# Substitutions in a nanobody against a gamma-glutamylcyclotransferase family protein

The nanobody covered a surface of strands, loops and a short helix on its target, a gamma-glutamylcyclotransferase family protein from Oceanospirillales. All structures and changes in binding described here were predicted, not measured.

Target sequence: MEQLVFVYGSLRQGAHCHERMAGAHFLGFEQTPPIYAFYSLGLYPAAVEGGNQRLLGEIYRVNPLQLELLDQFERYPDLYQRSRIPSRYGHSWIYTMPRPPADGRLLGHGDWLLEI

Starting nanobody: QVQLQESGGGLVQAGGSLRLSCAASGTISSSDTMGWYRQAPGKERELVASILGPDFIVYADSVKGRFTISRDNAKNTVYLQMNSLKPEDTAVYYCAVLQYSGPGYTRVTRYWGQGTQVTVSS

Predicted structure:
Amino acid sequence: MEQLVFVYGSLRQGAHCHERMAGAHFLGFEQTPPIYAFYSLGLYPAAVEGGNQRLLGEIYRVNPLQLELLDQFERYPDLYQRSRIPSRYGHSWIYTMPRPPADGRLLGHGDWLLEI
Amino acid sequence: QVQLQESGGGLVQAGGSLRLSCAASGTISSSDTMGWYRQAPGKERELVASILGPDFIVYADSVKGRFTISRDNAKNTVYLQMNSLKPEDTAVYYCAVLQYSGPGYTRVTRYWGQGTQVTVSS
């Protein structure tokens, strides 16, 4: 069963981990509802529920193996959690941190590619 | 290759307005990102606003409600309308394009303009 994943950080096109999306089917761009706080950790960002930022990102269709590999990459459930958001392509997974990272710098916008 | 030419910078009093333009030469798609960054002396370059197609606009929190980005795809031109300018907006403003290319849009190439000075006097 294929599912949708929204990526907003290092997995995005042009970011340093994008190769991990190889084989997944890119559907298009999307913005989330304005419910996040968005932090930089330097090499990657973290979204945390509880703010008012929309995140700009990318929707991919993934198979069960690809989703399992993304879970491992995100260290789900230990580091990131995942939840569903609506999108123009259907409901999609998003990986978020459960709490603000201690060393995170709060970003004043929601598009990681514009930081790097 | 994309080349970018900014115009519209200058000196303005606080509370005033300016409109920046950036014309792109070369091949860009309506699906590429066009945007504006700025750099004040002694600070890192920071995002001001970006537009990806007609649907996805990003503003820095510091400019929301005061600045408006738009683009004219027929002219390959992006605009920044800056209203209610503050001395803190003083910076060199750079036009940028993020061009998506390659199979499945797997590469992003960033192009930068030369910059235009905006100075807001108090």
């Amino acid at each position: 069963m294929e599912q949708l994943v929204f990526v907003y950080g290092s997995l995005r096109q042009g970011a340093h981990c994008h190769e991990r999306m190889a084989g997944a089917h890119f559907l298009g761009f999307e913005q989330t509802p304005p419910i996040y706080a968005f932090y930089s950790l330097g090499l990657y960002p973290a979204a945390v529920e509880g703010g008012n930022q929309r995140l700009l990102g990318e929707i991919y269709r993934v198979n069960p193996l690809q989703l399992e590999l993304l879970d491992q990459f995100e260290r789900y459930p230990d580091l990131y959690q995942r939840s569903r958001i609506p999108s123009r392509y259907g409901h999609s997974w998003i990986y978020t941190m459960p709490r603000p990272p201690a060393d995170g710098r709060l970003l004043g916008h929601g598009d990681w590619l514009l930081e790097i | 290759q994309v080349q970018l030419q900014e115009s519209g910078g200058g000196l303005v009093q606080a509370g005033g307005s300016l409109r920046l333009s950036c014309a792109a030469s070369g091949t860009i798609s309506s699906s590429d990102t066009m945007g504006w960054y700025r750099q004040a002396p002694g600070k890192e370059r920071e995002l001001v606003a970006s537009i990806l197609g007609p649907d996805f606009i990003v503003y820095a929190d510091s400019v929301k409600g005061r600045f408006t980005i738009s683009r004219d795809n027929a002219k390959n031109t992006v605009y920044l309308q800056m209203n209610s300018l503050k001395p803190e907006d003083t910076a060199v403003y750079y036009c940028a394009v993020l061009q998506y290319s390659g199979p499945g849009y797997t590469r992003v190439t960033r192009y930068w303009g030369q910059g235009t000075q905006v100075t807001v006097s108090s």

Residues are numbered sequentially along each chain, not by an antibody scheme. At the start, the nanobody's framework Y37 and L47 and CDR3 L98 lay against the target's helical L114. In CDR2, F56 covered a strand patch around target F29, and D55 formed a salt bridge with target R88. Each round modified the reference, the best design so far, and substitutions were carried forward only when a variant replaced it.

Round 1. F56→L and V58→T in CDR2, with T106→S in CDR3, were predicted to bind far better and gave the new reference. Leucine still covered target F29, E30, Q31 and L56, but no longer reached R88. Threonine kept target H109 and released L114, while position 106 remained peripheral. Binder Y105 gained target F26, and binder S50 drew away from L114. A smaller, flexible hydrophobe may suit the strand patch, though the substitutions were not separated here.

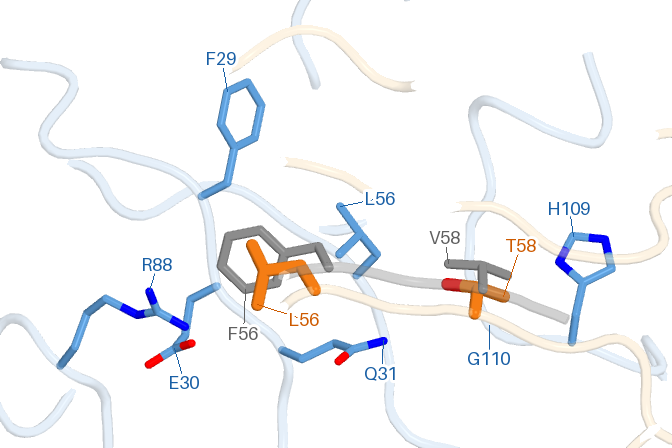
F56→L and V58→T near target F29, Q31, L56 and H109, with old side chains gray, new ones orange and target residues blue. Each close-up shows one of several predicted models, with close polar atoms joined by dashes; a bond that most other predictions lack is treated as absent in the text.

Round 2. With L56→S and Y59→F in CDR2, predicted binding was greatly reduced. The model could not place the variant reliably. Binder Y59 had only grazed target G108 and H109, so the likelier cause was serine, too small and polar to replace leucine on the strands.

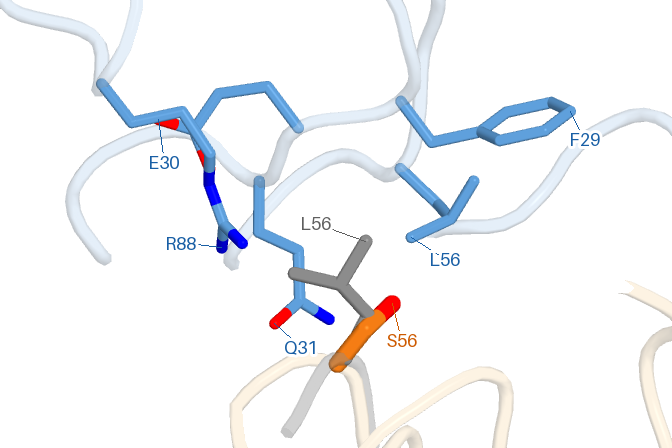
L56→S, laid onto the reference pose, beside target F29, E30, Q31 and L56.

Round 3. Combining S50→T in CDR2 with Y100→G and V108→P in CDR3 made a much poorer predicted binder. Threonine reached target L114, but glycine gave up F29, and proline lost Q13 and only skimmed G14. Binder Y37 also lost its hydrogen bond to the L114 backbone. A new bond from binder R110 to the target I116 backbone apparently could not compensate.

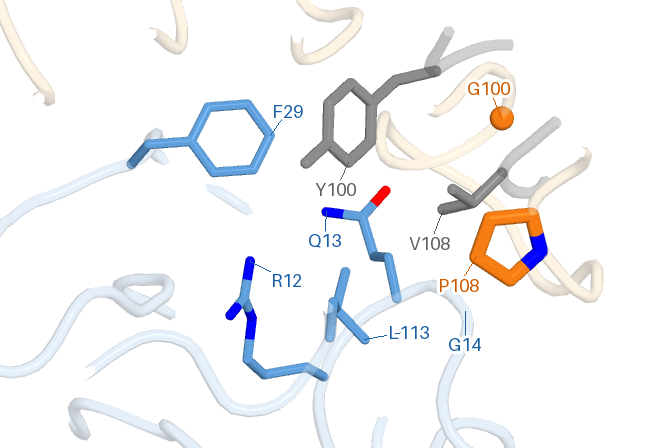
V108→P and Y100→G near target Q13, G14, F29 and L113.

Round 4. S31→F in CDR1, T58→S in CDR2 and G104→L in CDR3 left the nanobody far less likely to bind, by the model. No dependable complex emerged. Serine lacked the methyl group of a threonine that had rested on target H109, and the other substitutions added bulk at the rim, near F29 and F26. Any of them could have been responsible.

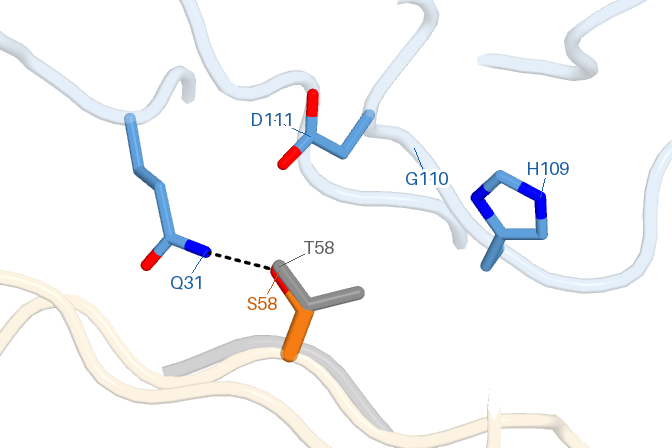
T58→S near target Q31, H109, G110 and D111.

Round 5. The variant with S50→N in CDR2 and L98→N in CDR3 was predicted to bind much worse. Its placement was uncertain. Both positions had faced target L114, binder L98 closely, and polar amides are probably poor partners for that hydrocarbon side chain.

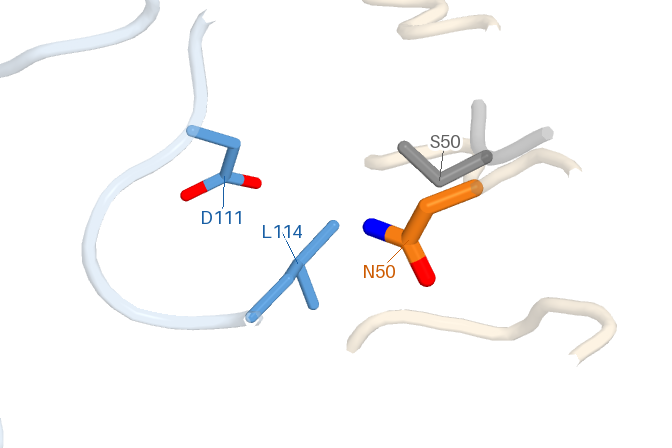
S50→N beside target D111 and L114.

Round 6. Predicted binding was reduced by T58→V in CDR2 together with Y100→G and G104→D in CDR3. Valine added target L56 and D111 to its H109 contact, and aspartate stayed at the rim. Glycine again abandoned F29, while binder Y105 lost target F26 and binder V108 lost Q13. The weakened CDR3 packing may have outweighed the gain in CDR2.

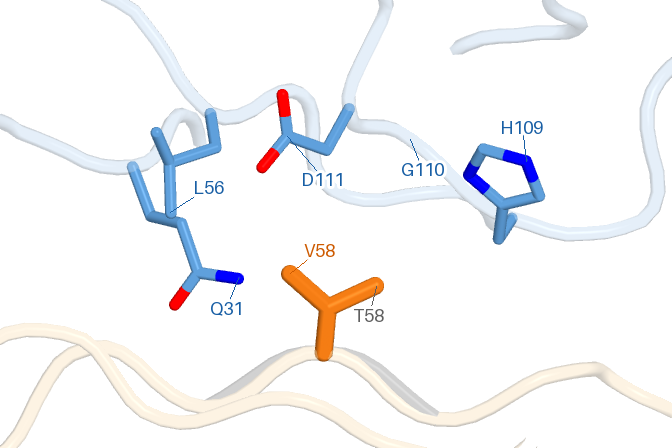
T58→V among target Q31, L56, H109 and D111.

Round 7. L52→F and Y59→F, both in CDR2, produced a far poorer predicted binder. The model settled on no trustworthy arrangement. Binder L52 had touched target F29, where a rigid ring may not fit, but Y59→F also appeared in round 2 and could have contributed both times.

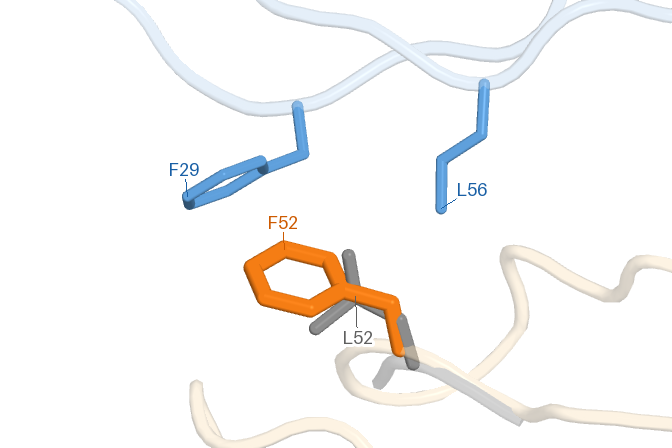
L52→F next to target F29 and L56.

Round 8. With T58→I in CDR2 and Y100→H and V108→I in CDR3, the design was predicted to bind far worse. I58 traded target H109 for L56, H100 traded F29 for Q13, and I108 retained only G14. Binder L98 also lost target L114, and Y105 lost F26. Even these modest changes of shape seemed to displace the hydrophobic contacts.

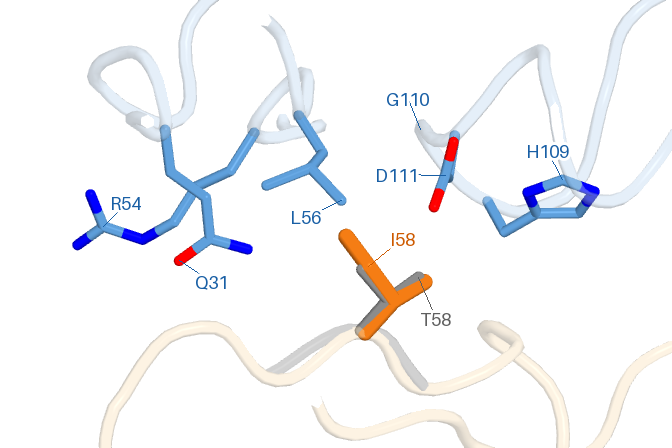
T58→I near target Q31, L56, H109 and D111.

Round 9. L56→W and Y59→D in CDR2, plus G104→D in CDR3, greatly reduced predicted binding. No reliable pose remained to inspect. Tryptophan may have been too large for the strand patch, and the aspartates added negative charge beside an acidic target surface.

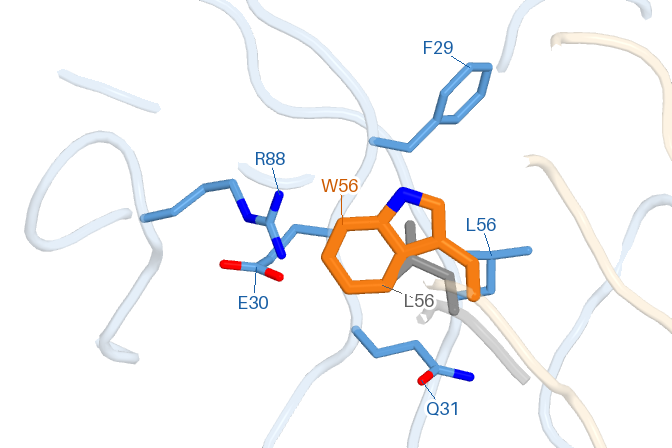
L56→W against target F29, E30, Q31, L56 and R88.

Round 10. After Y105→L in CDR3, predicted binding was essentially unchanged, and the reference stayed. Leucine lay against target F26 as tyrosine had, suggesting that this contact needed neither the ring nor the hydroxyl.

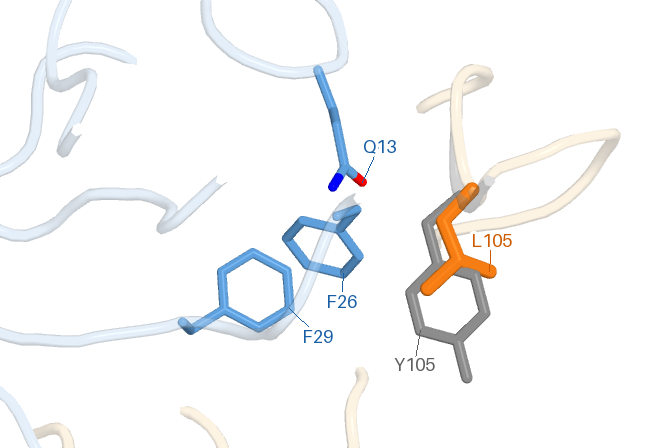
Y105→L near target Q13, F26 and F29.

Round 11. L56→P in CDR2 and R110→Y in CDR3 made binding much less likely, by the model. The complex was poorly defined. Proline could have distorted CDR2 at the strand patch, while tyrosine probably could not reproduce arginine's hydrogen bond to the target L113 backbone.

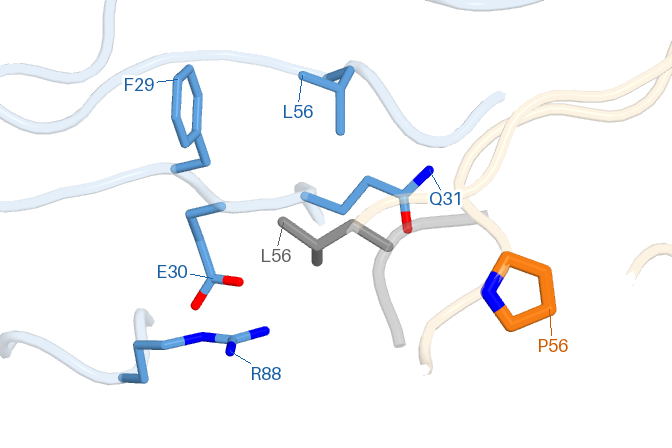
L56→P, laid onto the reference pose, near target F29, E30, Q31 and L56.

Round 12. The pairing of L56→D in CDR2 with G104→E in CDR3 was predicted to bind much worse. The nanobody adopted a different pose, with D56 forming a salt bridge to target R84 and a hydrogen bond to H91. E104 made a backbone hydrogen bond with target R54 but sat near the like-charged E30. These polar contacts apparently did not make up for leaving the original arrangement.

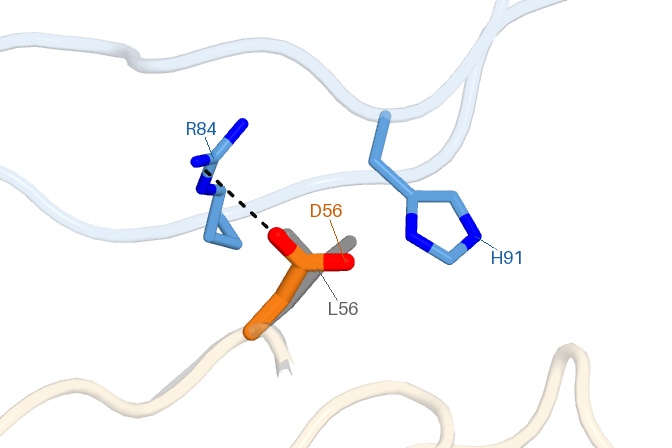
L56→D near target R84 and H91, with the earlier binder laid onto the new pose.

Round 13. R110→H alone, in CDR3, gave a poorer predicted binder. Histidine only brushed target L113, and the hydrogen bond to its backbone disappeared. Arginine's long reach probably mattered, since it let a donor approach the helix.

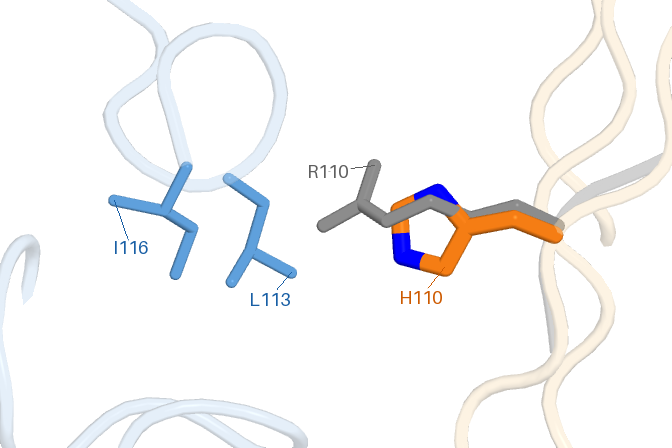
R110→H beside target L113 and I116.

Round 14. S31→D in CDR1 and S106→T in CDR3 left predicted binding about the same, and neither was kept. Position 31 still grazed target F29, and position 106 still skimmed Q13, G14 and H18. Such loose contacts plausibly left room for small changes.

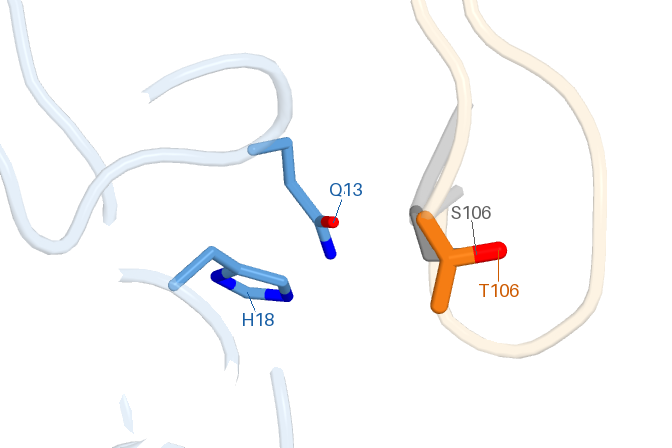
S106→T near target Q13 and H18.

Round 15. With L52→Q in CDR2, the nanobody was predicted to bind better and became the reference. Glutamine lay against target F29 as leucine had, and binder Y100 gained target Q13. The unbranched side chain may have let its neighbors settle, though the contacts did not fully explain the gain.

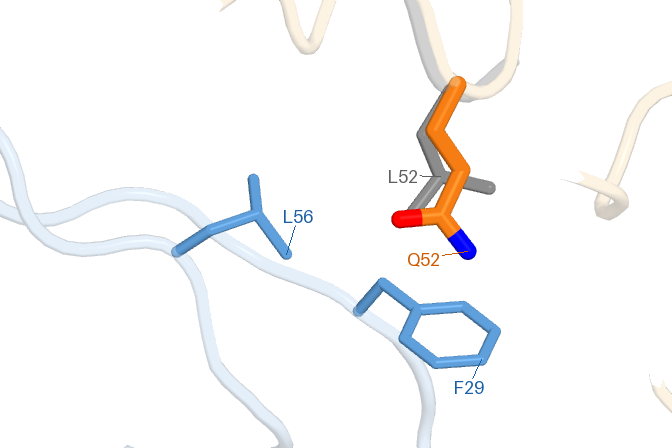
L52→Q next to target F29 and L56.

Round 16. Predicted binding was sharply reduced by L56→R and T58→Q in CDR2. The model found no convincing placement. Long polar side chains probably fitted poorly where leucine had covered the strands and threonine had met target H109, even with acidic E30 available to the arginine.

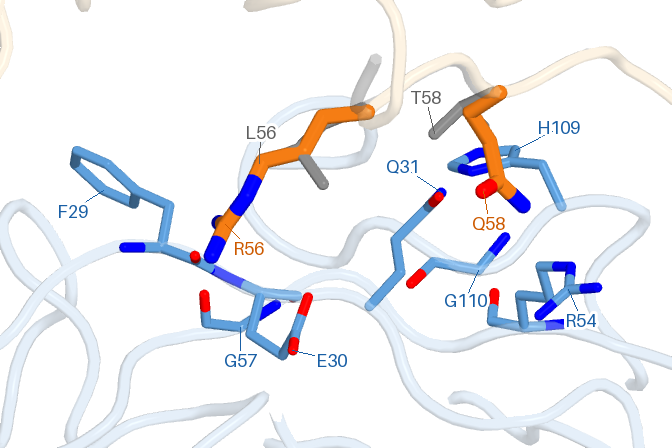
L56→R and T58→Q, laid onto the reference pose, near target F29, E30, Q31 and H109.

Round 17. Q52→L and L56→F, restoring starting residues in CDR2, made a much poorer predicted binder. Position 52 kept target F29, phenylalanine regained R88, and binder S50 returned to L114, so lost contacts did not explain the result. The drop exceeded the gain in round 15, suggesting that leucine at binder position 56 had its own advantage.

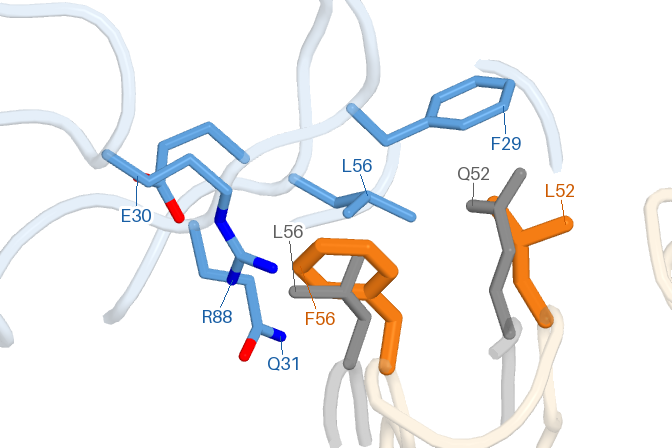
L56→F and Q52→L near target F29, Q31, L56 and R88.

Round 18. Y100→F and Y105→G in CDR3 improved predicted binding, and both entered the reference. Phenylalanine kept target Q13, F29 and L113, so the hydroxyl appeared dispensable. Y105 had by then only grazed Q13 and F26, whereas glycine made a backbone hydrogen bond with target H18. Its flexibility may have let the loop move closer, but neither substitution was tested alone.

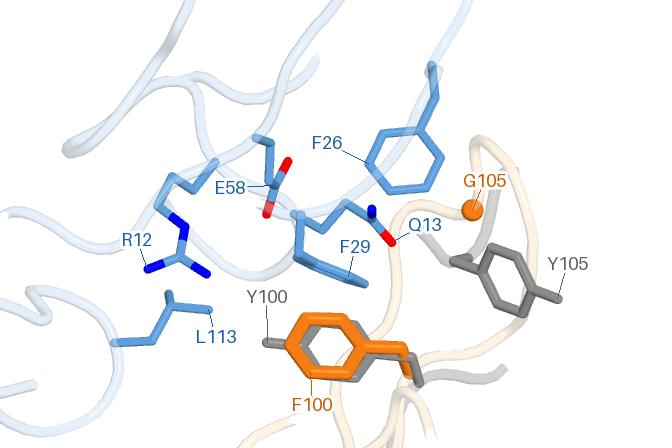
Y100→F and Y105→G near target Q13, F26, F29 and L113.

The best design overall came from round 18 and carried L52→Q, F56→L, V58→T, Y100→F, Y105→G and T106→S. It was predicted to bind far better than the start, with a confidently modelled interface.

Final nanobody: QVQLQESGGGLVQAGGSLRLSCAASGTISSSDTMGWYRQAPGKERELVASIQGPDLITYADSVKGRFTISRDNAKNTVYLQMNSLKPEDTAVYYCAVLQFSGPGGSRVTRYWGQGTQVTVSS

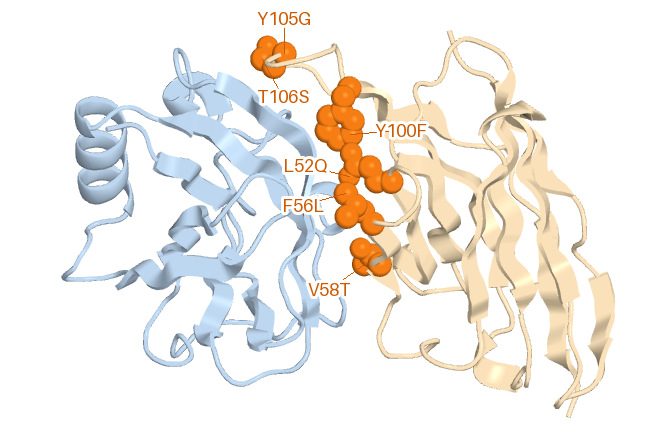
The final complex, with the target pale blue, the binder pale orange and side chains that differ from the start as orange spheres.

On this target, the predictions favored close hydrophobic cover of the F29 strand patch and the L113–L114 helix. The strands were best served by binder L56, with Q52 beside it and an aromatic ring at 100, while compact T58 met target H109. Binder Y37, L47 and L98 surrounded target L114, and R110 supplied a long hydrogen-bond donor to the L113 backbone. Binder D55 paired with target R88 and D61 bonded to Q53 and G108, although neither was varied. Near target Q13, G14 and H18, the favored design used V108 for packing and small G105 and S106 for backbone hydrogen bonds.

The predictions disfavored histidine at binder position 110. They also argued against aromatic, polar, charged or proline residues at 56, a polar residue at 98, and loss of the ring at 100, though those substitutions were only tried in combinations.